# Fitting a nanobody to a STAS domain

A site that mixes oily and charged side chains asks a binder to cover the first kind without stranding the second. The target here, a STAS domain-containing protein from Chloroflexota, posed that problem with hydrophobic helix faces bordered by serines, acidic loops and arginines. All structures and binding changes below were computed, not measured.

Target sequence: MMKISVSQAKGRIEVTILRPHGDLDAASYTDLIAAAQEARQAGASDILLDLAGTPYMSSSGLVALQSIAALLRDEEPPDLEAGWDAIRAIKRGPEAGFQEHFKLLNPRPRVSHVLEMVGFTRFLEVHTDLEEAVASF

Starting nanobody sequence: QVQLQESGGGLVQAGGSLRLSCKASGINFDDSVFTWYRQAPGKERELVALIITLGLRGTVDSVKGRFTISRDNVQNTVYLEMNNLKPEDTAVYYCNAFDMEANEQYWGQGTQVTVSS

Predicted structure:
């Protein structure tokens, strides 16, 4: 099981911070989704994912990010087989805009490159400062 | 050695259909993001479709509803199904793979699609 640290920070609102430790890959990505689901069930509405402890992200990690983004839109998750916000954002300045309730903090250069190449940075805000990230909610 | 072999291009009349294939070897296929690009004469190469998984894929608006991207992880092949083709779809189509493990991208040689009026 992937170790995921959970903490809270208060900016304008309370933000739940998830800190996975290790790679986001096929062996671990469902643990991250489960942690986000548990936080949501416990009342969290805004999640900051701190990726400083994640050296590598596979395509399964991208599935996890998309799943959490969908969870926190207060919508039914999109059909994963039909398409979704990430790909629409890559192709068009989207009607969906940036996700307001799910943001990323401190991806390492390799993970940051992946997110940019696949276009996730077009719909997920990426921050490099914890206080700024918390305040941005 | 990494190889991306595109096939399935050709000449087709407007309204017709083609299925492009991109067979990949020498990469981590299951952990690669695949993209179809196209380049018409005198124009820059442009994105057409992208696939991460069957559940996480899409196309640009200009081909939405006409083109579908898919992948077969057993055959290590990515497809672009193109329906209701128009003359403006005429281009060389390129397969691109971004191998997330290697952190490298690779290009095929391209396959010509020509749509006549």
């Amino acid at each position: 099981m992937m170790k995921i640290s959970v903490s809270q920070a208060k900016g304008r609102i309370e933000v739940t911070i998830l800190r996975p430790h290790g790679d986001l890959d096929a062996a671990s990505y469902t643990d991250l989704i489960a942690a986000a689901q548990e936080a949501r069930q416990a009342g969290a509405s805004d999640i900051l994912l701190d990726l400083a402890g994640t050296p590598y992200m596979s395509s399964s990690g991208l599935v996890a990010l998309q799943s959490i983004a969908a969870l926190l839109r207060d919508e039914e998750p999109p059909d994963l087989e039909a398409g979704w916000d990430a790909i629409r954002a890559i192709k068009r300045g989207p009607e969906a805009g940036f996700q307001e309730h799910f943001k990323l903090l401190n991806p390492r250069p390799r993970v940051s490159h992946v997110l940019e190449m696949v276009g996730f940075t077009r719909f997920l805000e990426v921050h490099t400062d914890l206080e700024e990230a918390v305040a941005s909610f | 050695q990494v190889q991306l072999q595109e096939s399935g291009g050709g000449l087709v009349q407007a309204g017709g259909s083609l299925r492009l294939s991109c067979k990949a070897s020498g990469i981590n296929f299951d952990d690669s993001v695949f993209t179809w690009y196209r380049q018409a004469p005198g124009k820059e190469r442009e994105l057409v479709a992208l696939i991460i998984t069957l559940g996480l894929r899409g196309t640009v608006d200009s081909v939405k509803g006409r083109f579908t991207i898919s992948r077969d992880n057993v055959q290590n092949t990515v497809y672009l199904e193109m329906n209701n083709l128009k003359p403006e779809d005429t281009a060389v189509y390129y397969c691109n793979a971004f191998d997330m493990e290697a952190n490298e991208q690779y290009w095929g040689q391209g396959t010509q699609v020509t749509v006549s009026s």

Numbering runs sequentially along each chain and follows no antibody scheme.

## CDR2 and CDR3 against the helices

Round 1 tried I52R, which seemed to strongly disfavor predicted complex formation relative to the starting design. The binder's Ile52, in CDR2, had packed against target Ser59 and Leu62, whereas the variant could not be docked reliably. A long, charged arginine probably suited this snug, partly oily spot poorly.

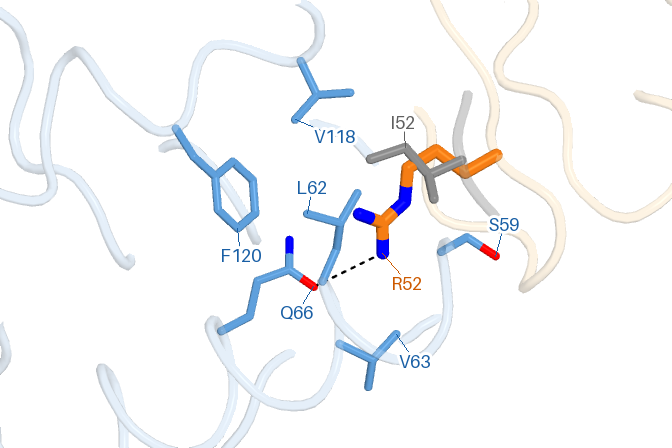
I52R near target Ser59, Leu62 and Val63, with the old side chain gray, the new one orange and target residues blue. In every panel, a dashed line is a polar contact in that particular model; the text goes by what most predictions agree on, which may be fewer bonds.

With M100F+Q105K in place in round 2, predicted binding fell sharply. In CDR3, Met100 had rested on target Ser58, Ser59, Leu62 and Val114, and Gln105 on target Met117. No dependable pose emerged. A rigid ring may have crowded the methionine's space, but the lysine could also have been responsible.

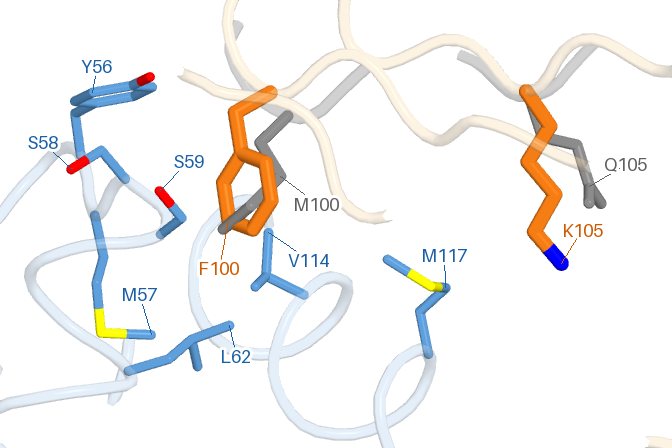
M100F+Q105K with target Ser58, Ser59, Leu62, Val114 and Met117.

Taken alone, the R57N variant of round 3 was predicted to bind about as tightly as the running best, and it was not kept. The binder's Arg57, in CDR2, had only grazed target Glu81, Gly83 and Trp84, and asparagine made no lasting contact. In this pose there was apparently little to lose.

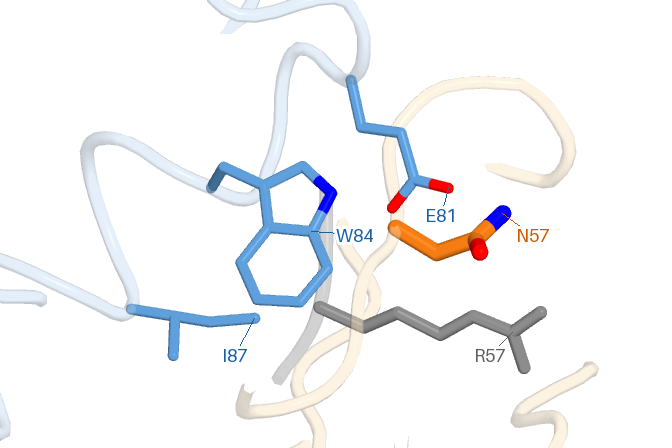
R57N beside target Glu81, Trp84 and Ile87.

In round 4, F98Q seemed to hurt predicted binding. The CDR3 residue Phe98 had spread over target His113, Val114 and Met117, while glutamine reached only Met117. A broad, nonpolar ring likely covered this helix face better than a slim amide could.

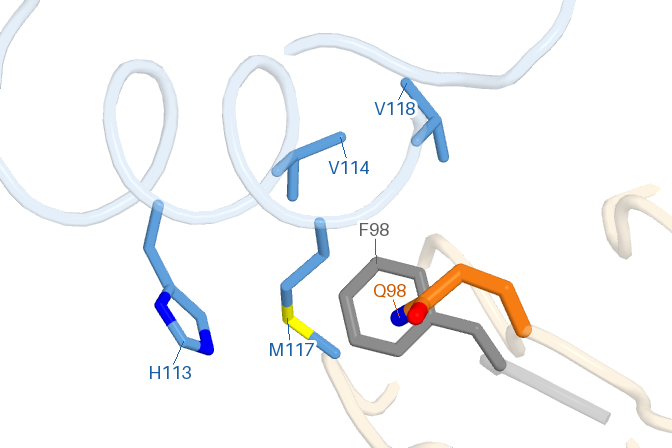
F98Q against target His113, Val114, Met117 and Val118.

## The end of CDR2

Round 5 introduced G58F, which appeared to weigh heavily against the modelled complex. The binder's Gly58 had only brushed target Ile87, and the variant's placement was uncertain. Light contact need not mean spare room, and the ring may have crowded the target or distorted the loop.

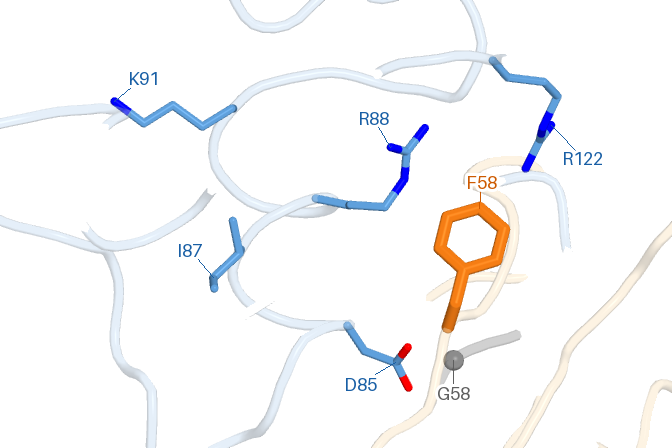
G58F near target Asp85, Ile87, Arg88 and Lys91.

With G58P in round 6, predicted binding dropped steeply, again without a trustworthy pose. Proline is far smaller than phenylalanine but restricts the backbone and removes its amide hydrogen. Together, the two results suggested that this position beside target Ile87 needed glycine's tiny size or flexibility.

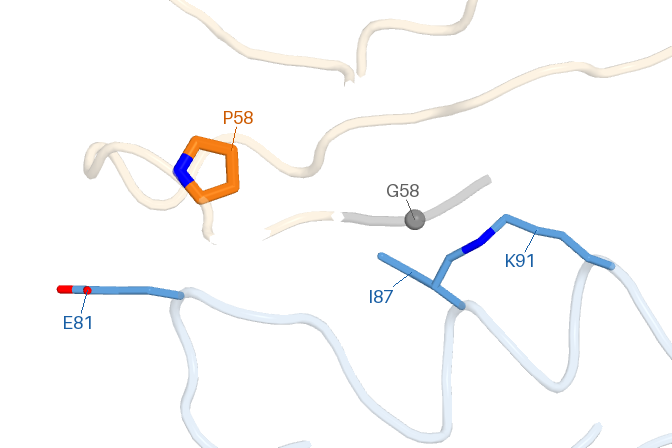
G58P laid onto the earlier design's pose, near target Glu81, Ile87 and Lys91.

## Around the target's serines

The D31R+G55F variant of round 7 was expected to bind far less tightly than the running best. In CDR1, Asp31 had hydrogen-bonded to target Tyr56 and to Ser59, including its backbone. In CDR2, Gly55 had skimmed target Asp79 and Leu80. The variant found no convincing pose. Losing the aspartate's hydrogen-bond acceptors or crowding the glycine's position could each explain this.

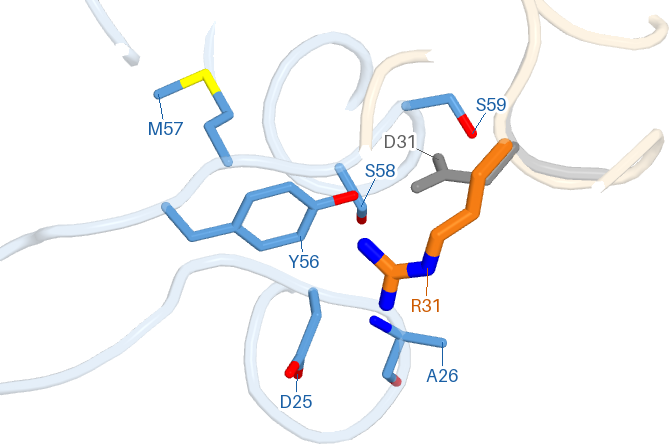
D31R laid onto the earlier design's pose, near target Asp25, Tyr56, Ser58 and Ser59.

Round 8 tested M100S, which seemed very damaging to predicted binding and left the pose unresolved. The binder's Met100 had filled the space among target Ser58, Ser59, Leu62 and Val114. Serine was probably too short and polar to do the same, leaving the design without a central anchor.

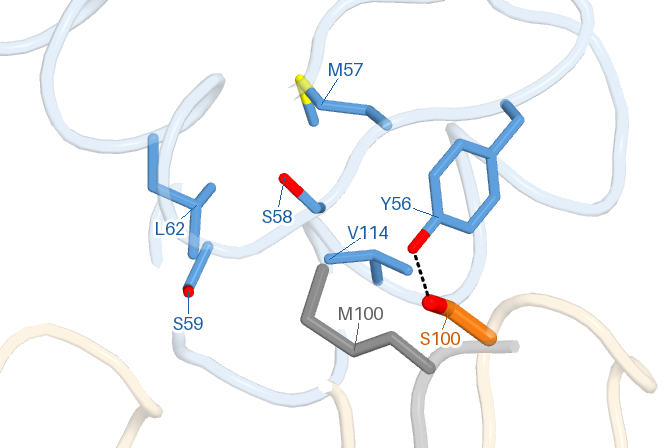
M100S among target Ser58, Ser59, Leu62 and Val114.

In round 9, I52V+M100L seemed to favor predicted complex formation, and the variant became the running best. The binder's Val52 kept isoleucine's contacts with target Ser59 and Leu62. Its Leu100 gave up target Leu62 but retained Ser58, Ser59, Val114 and the backbone hydrogen bond to Arg110.

Elsewhere, binder Val33 gained contact with target Met117, binder Leu56 reached target Phe120, and the binder's Gly55 backbone hydrogen-bonded to target Gln66. Binder Phe98 lost target Val114. The two compact hydrophobic side chains may have let the loops settle closer, though neither could be credited separately.

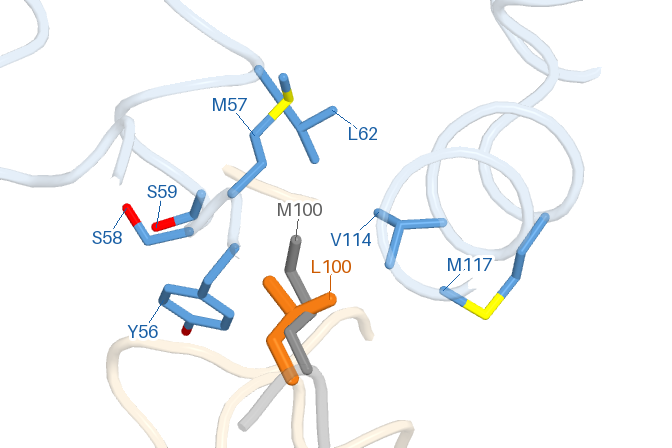
M100L with target Tyr56, Ser58, Ser59, Leu62 and Val114.

## The middle of CDR2

With T53S in round 10, predicted binding fell a long way. Threonine and serine both made only glancing contact with target Val63, so local packing did not explain the result. However, three other contacts vanished: binder Leu47 with target Ile87, binder Gly55 with target Gln66, and binder Leu56 with target Trp84. Threonine's branched side chain may have been holding the loop in shape.

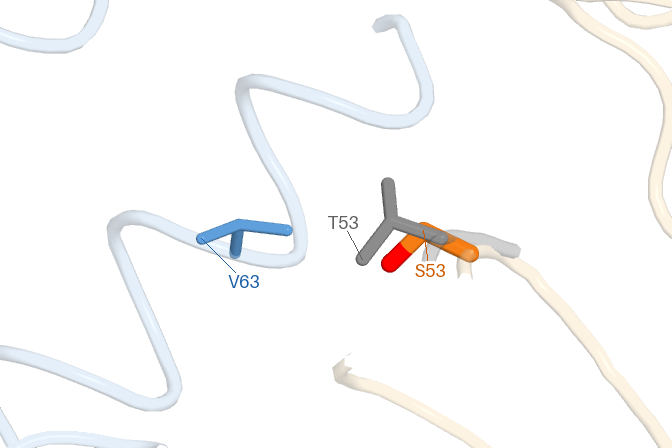
T53S beside target Val63.

The V52A+F98G variant of round 11 was predicted to bind much less tightly than the running best and could not be placed with confidence. Binder Val52 had lain against target Ser59 and Leu62, and binder Phe98 against target His113 and Met117. Trimming both presumably removed too much nonpolar surface, though their shares of the loss were unknown.

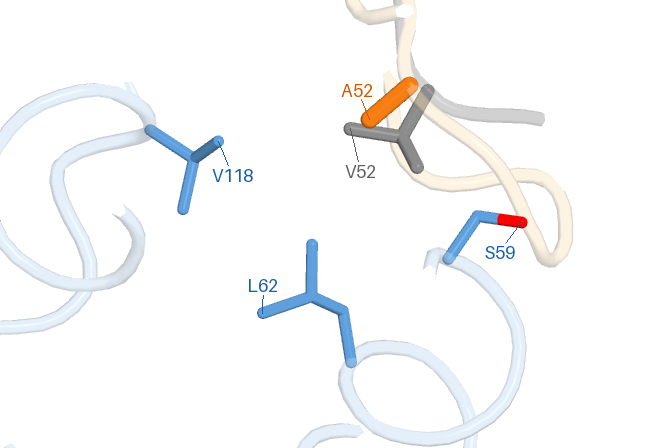
V52A laid onto the earlier design's pose, near target Ser59, Leu62 and Val118.

## The loop tips and the polar rim

In round 12, E101R seemed to help predicted binding and was carried forward. At this CDR3 position, both glutamate and arginine hydrogen-bonded to target Arg110 through their backbone. An unfavorable approach between binder Asp61 and target Asp85 disappeared, but the arginine gained no direct contact. Reversing the charge may have suited a target with several acidic residues around the site.

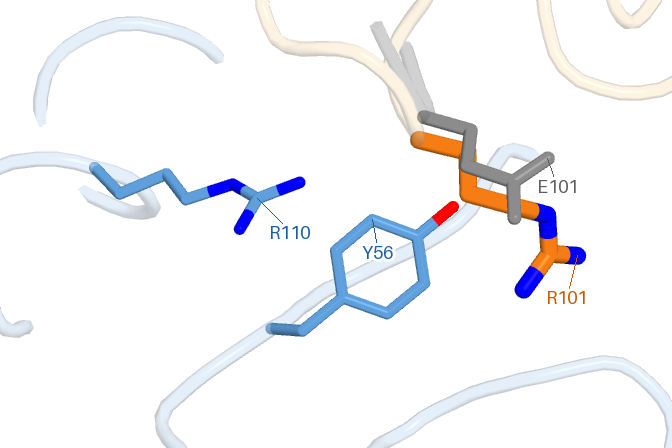
E101R near target Tyr56 and Arg110.

Relative to the new running best, G55I in round 13 appeared to strongly disfavor the predicted complex. The binder's isoleucine packed on target Leu80 and Glu81 and made a backbone hydrogen bond with Trp84. However, the glycine's bond to target Gln66 was gone, and binder Val52 and Leu56 both left target Leu62. The added bulk seemingly traded central packing for contacts at the edge.

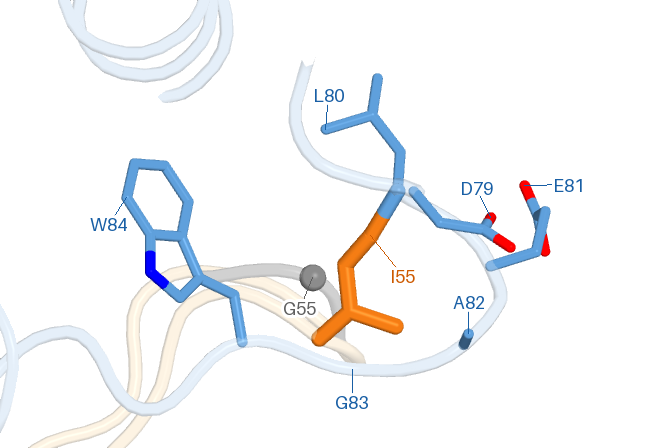
G55I against target Leu80, Glu81 and Trp84.

With R101D+N103E in round 14, predicted binding declined sharply. The binder's Asp101 kept the backbone bond to target Arg110, and its Glu103 added a salt bridge to the packing that Asn103 had made on that arginine. These contacts did not account for the loss. Restoring negative charge to CDR3 may have outweighed one exposed salt bridge, consistent with round 12, but the substitutions were not tested apart.

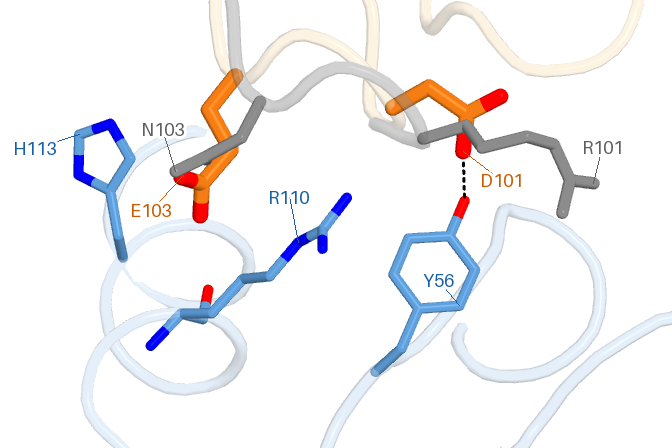
R101D+N103E near target Tyr56, Arg110 and His113.

Taken alone, the N103Y variant of round 15 was predicted to bind more tightly and became the running best. Binder Asn103 had touched only target Arg110, whereas tyrosine packed on both Arg110 and His113 and hydrogen-bonded to the histidine. A ring with a polar tip plausibly suited these two flat, polar side chains.

The binder's Leu100 and Arg101 lost their backbone bonds to target Arg110. In exchange, Arg101 packed on target Tyr56 and formed a salt bridge with target Asp23.

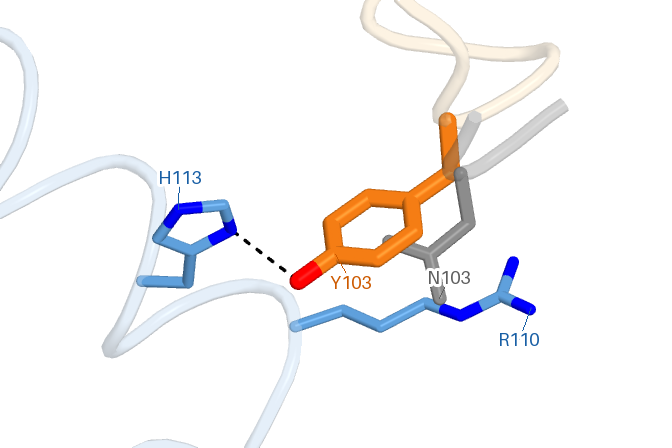
N103Y with target Arg110 and His113.

In round 16, D30N+R57Q seemed to hurt predicted binding. In CDR1, Asn30 preserved aspartate's backbone hydrogen bond to target Ser59. In CDR2, Gln57 kept the backbone bond with target Trp84 but lost arginine's salt bridge to target Glu81 and its hydrogen bond to the Leu80 backbone. Arg57 had engaged this loop more closely since round 3, which could explain why replacing it now seemed costly, although D30N may have contributed.

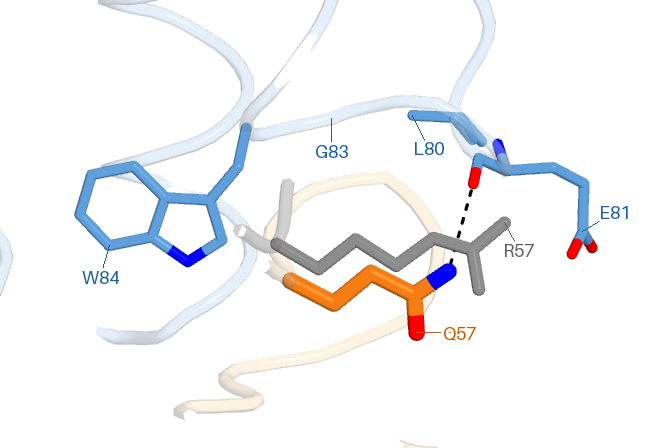
R57Q beside target Leu80, Glu81, Gly83 and Trp84.

## The whole interface

The best design overall was that of round 15, carrying I52V+M100L+E101R+N103Y. Its interface was confidently modelled, and it was predicted to bind far better than the starting nanobody.

Final sequence: QVQLQESGGGLVQAGGSLRLSCKASGINFDDSVFTWYRQAPGKERELVALIVTLGLRGTVDSVKGRFTISRDNVQNTVYLEMNNLKPEDTAVYYCNAFDLRAYEQYWGQGTQVTVSS

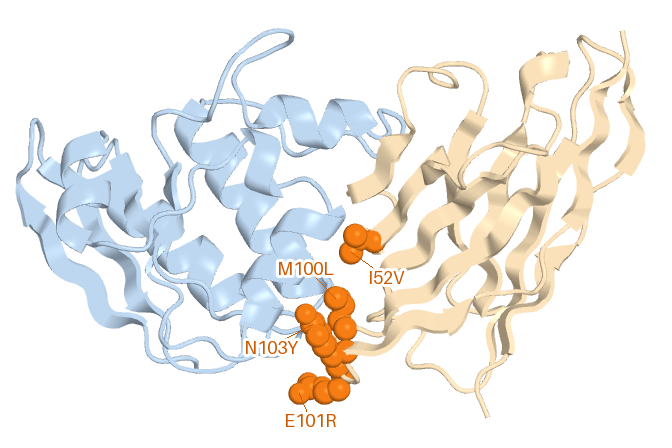
The final complex, with the target pale blue, the binder pale orange and the side chains that differ from the start as orange spheres.

At the center, the predictions favored medium-sized aliphatic side chains: binder Val52 on target Ser59 and Leu62, and binder Leu100 on target Ser58 and Val114. Aromatic rings suited the neighboring helix, with binder Phe98 on target His113 and Met117, and binder Tyr103 on target Arg110 and His113. Around the rim, they favored binder Arg101 toward target Asp23 and, less certainly, binder Arg57 toward target Glu81. Binder Asp31 supplied hydrogen bonds to target Ser59, though it was never changed alone.

The predictions also favored preserving CDR2's Gly55, Gly58 and Thr53. They argued against a long charged side chain at binder position 52, smaller polar replacements at 98 or 100, and extra acidity in CDR3, even when it brought a new salt bridge.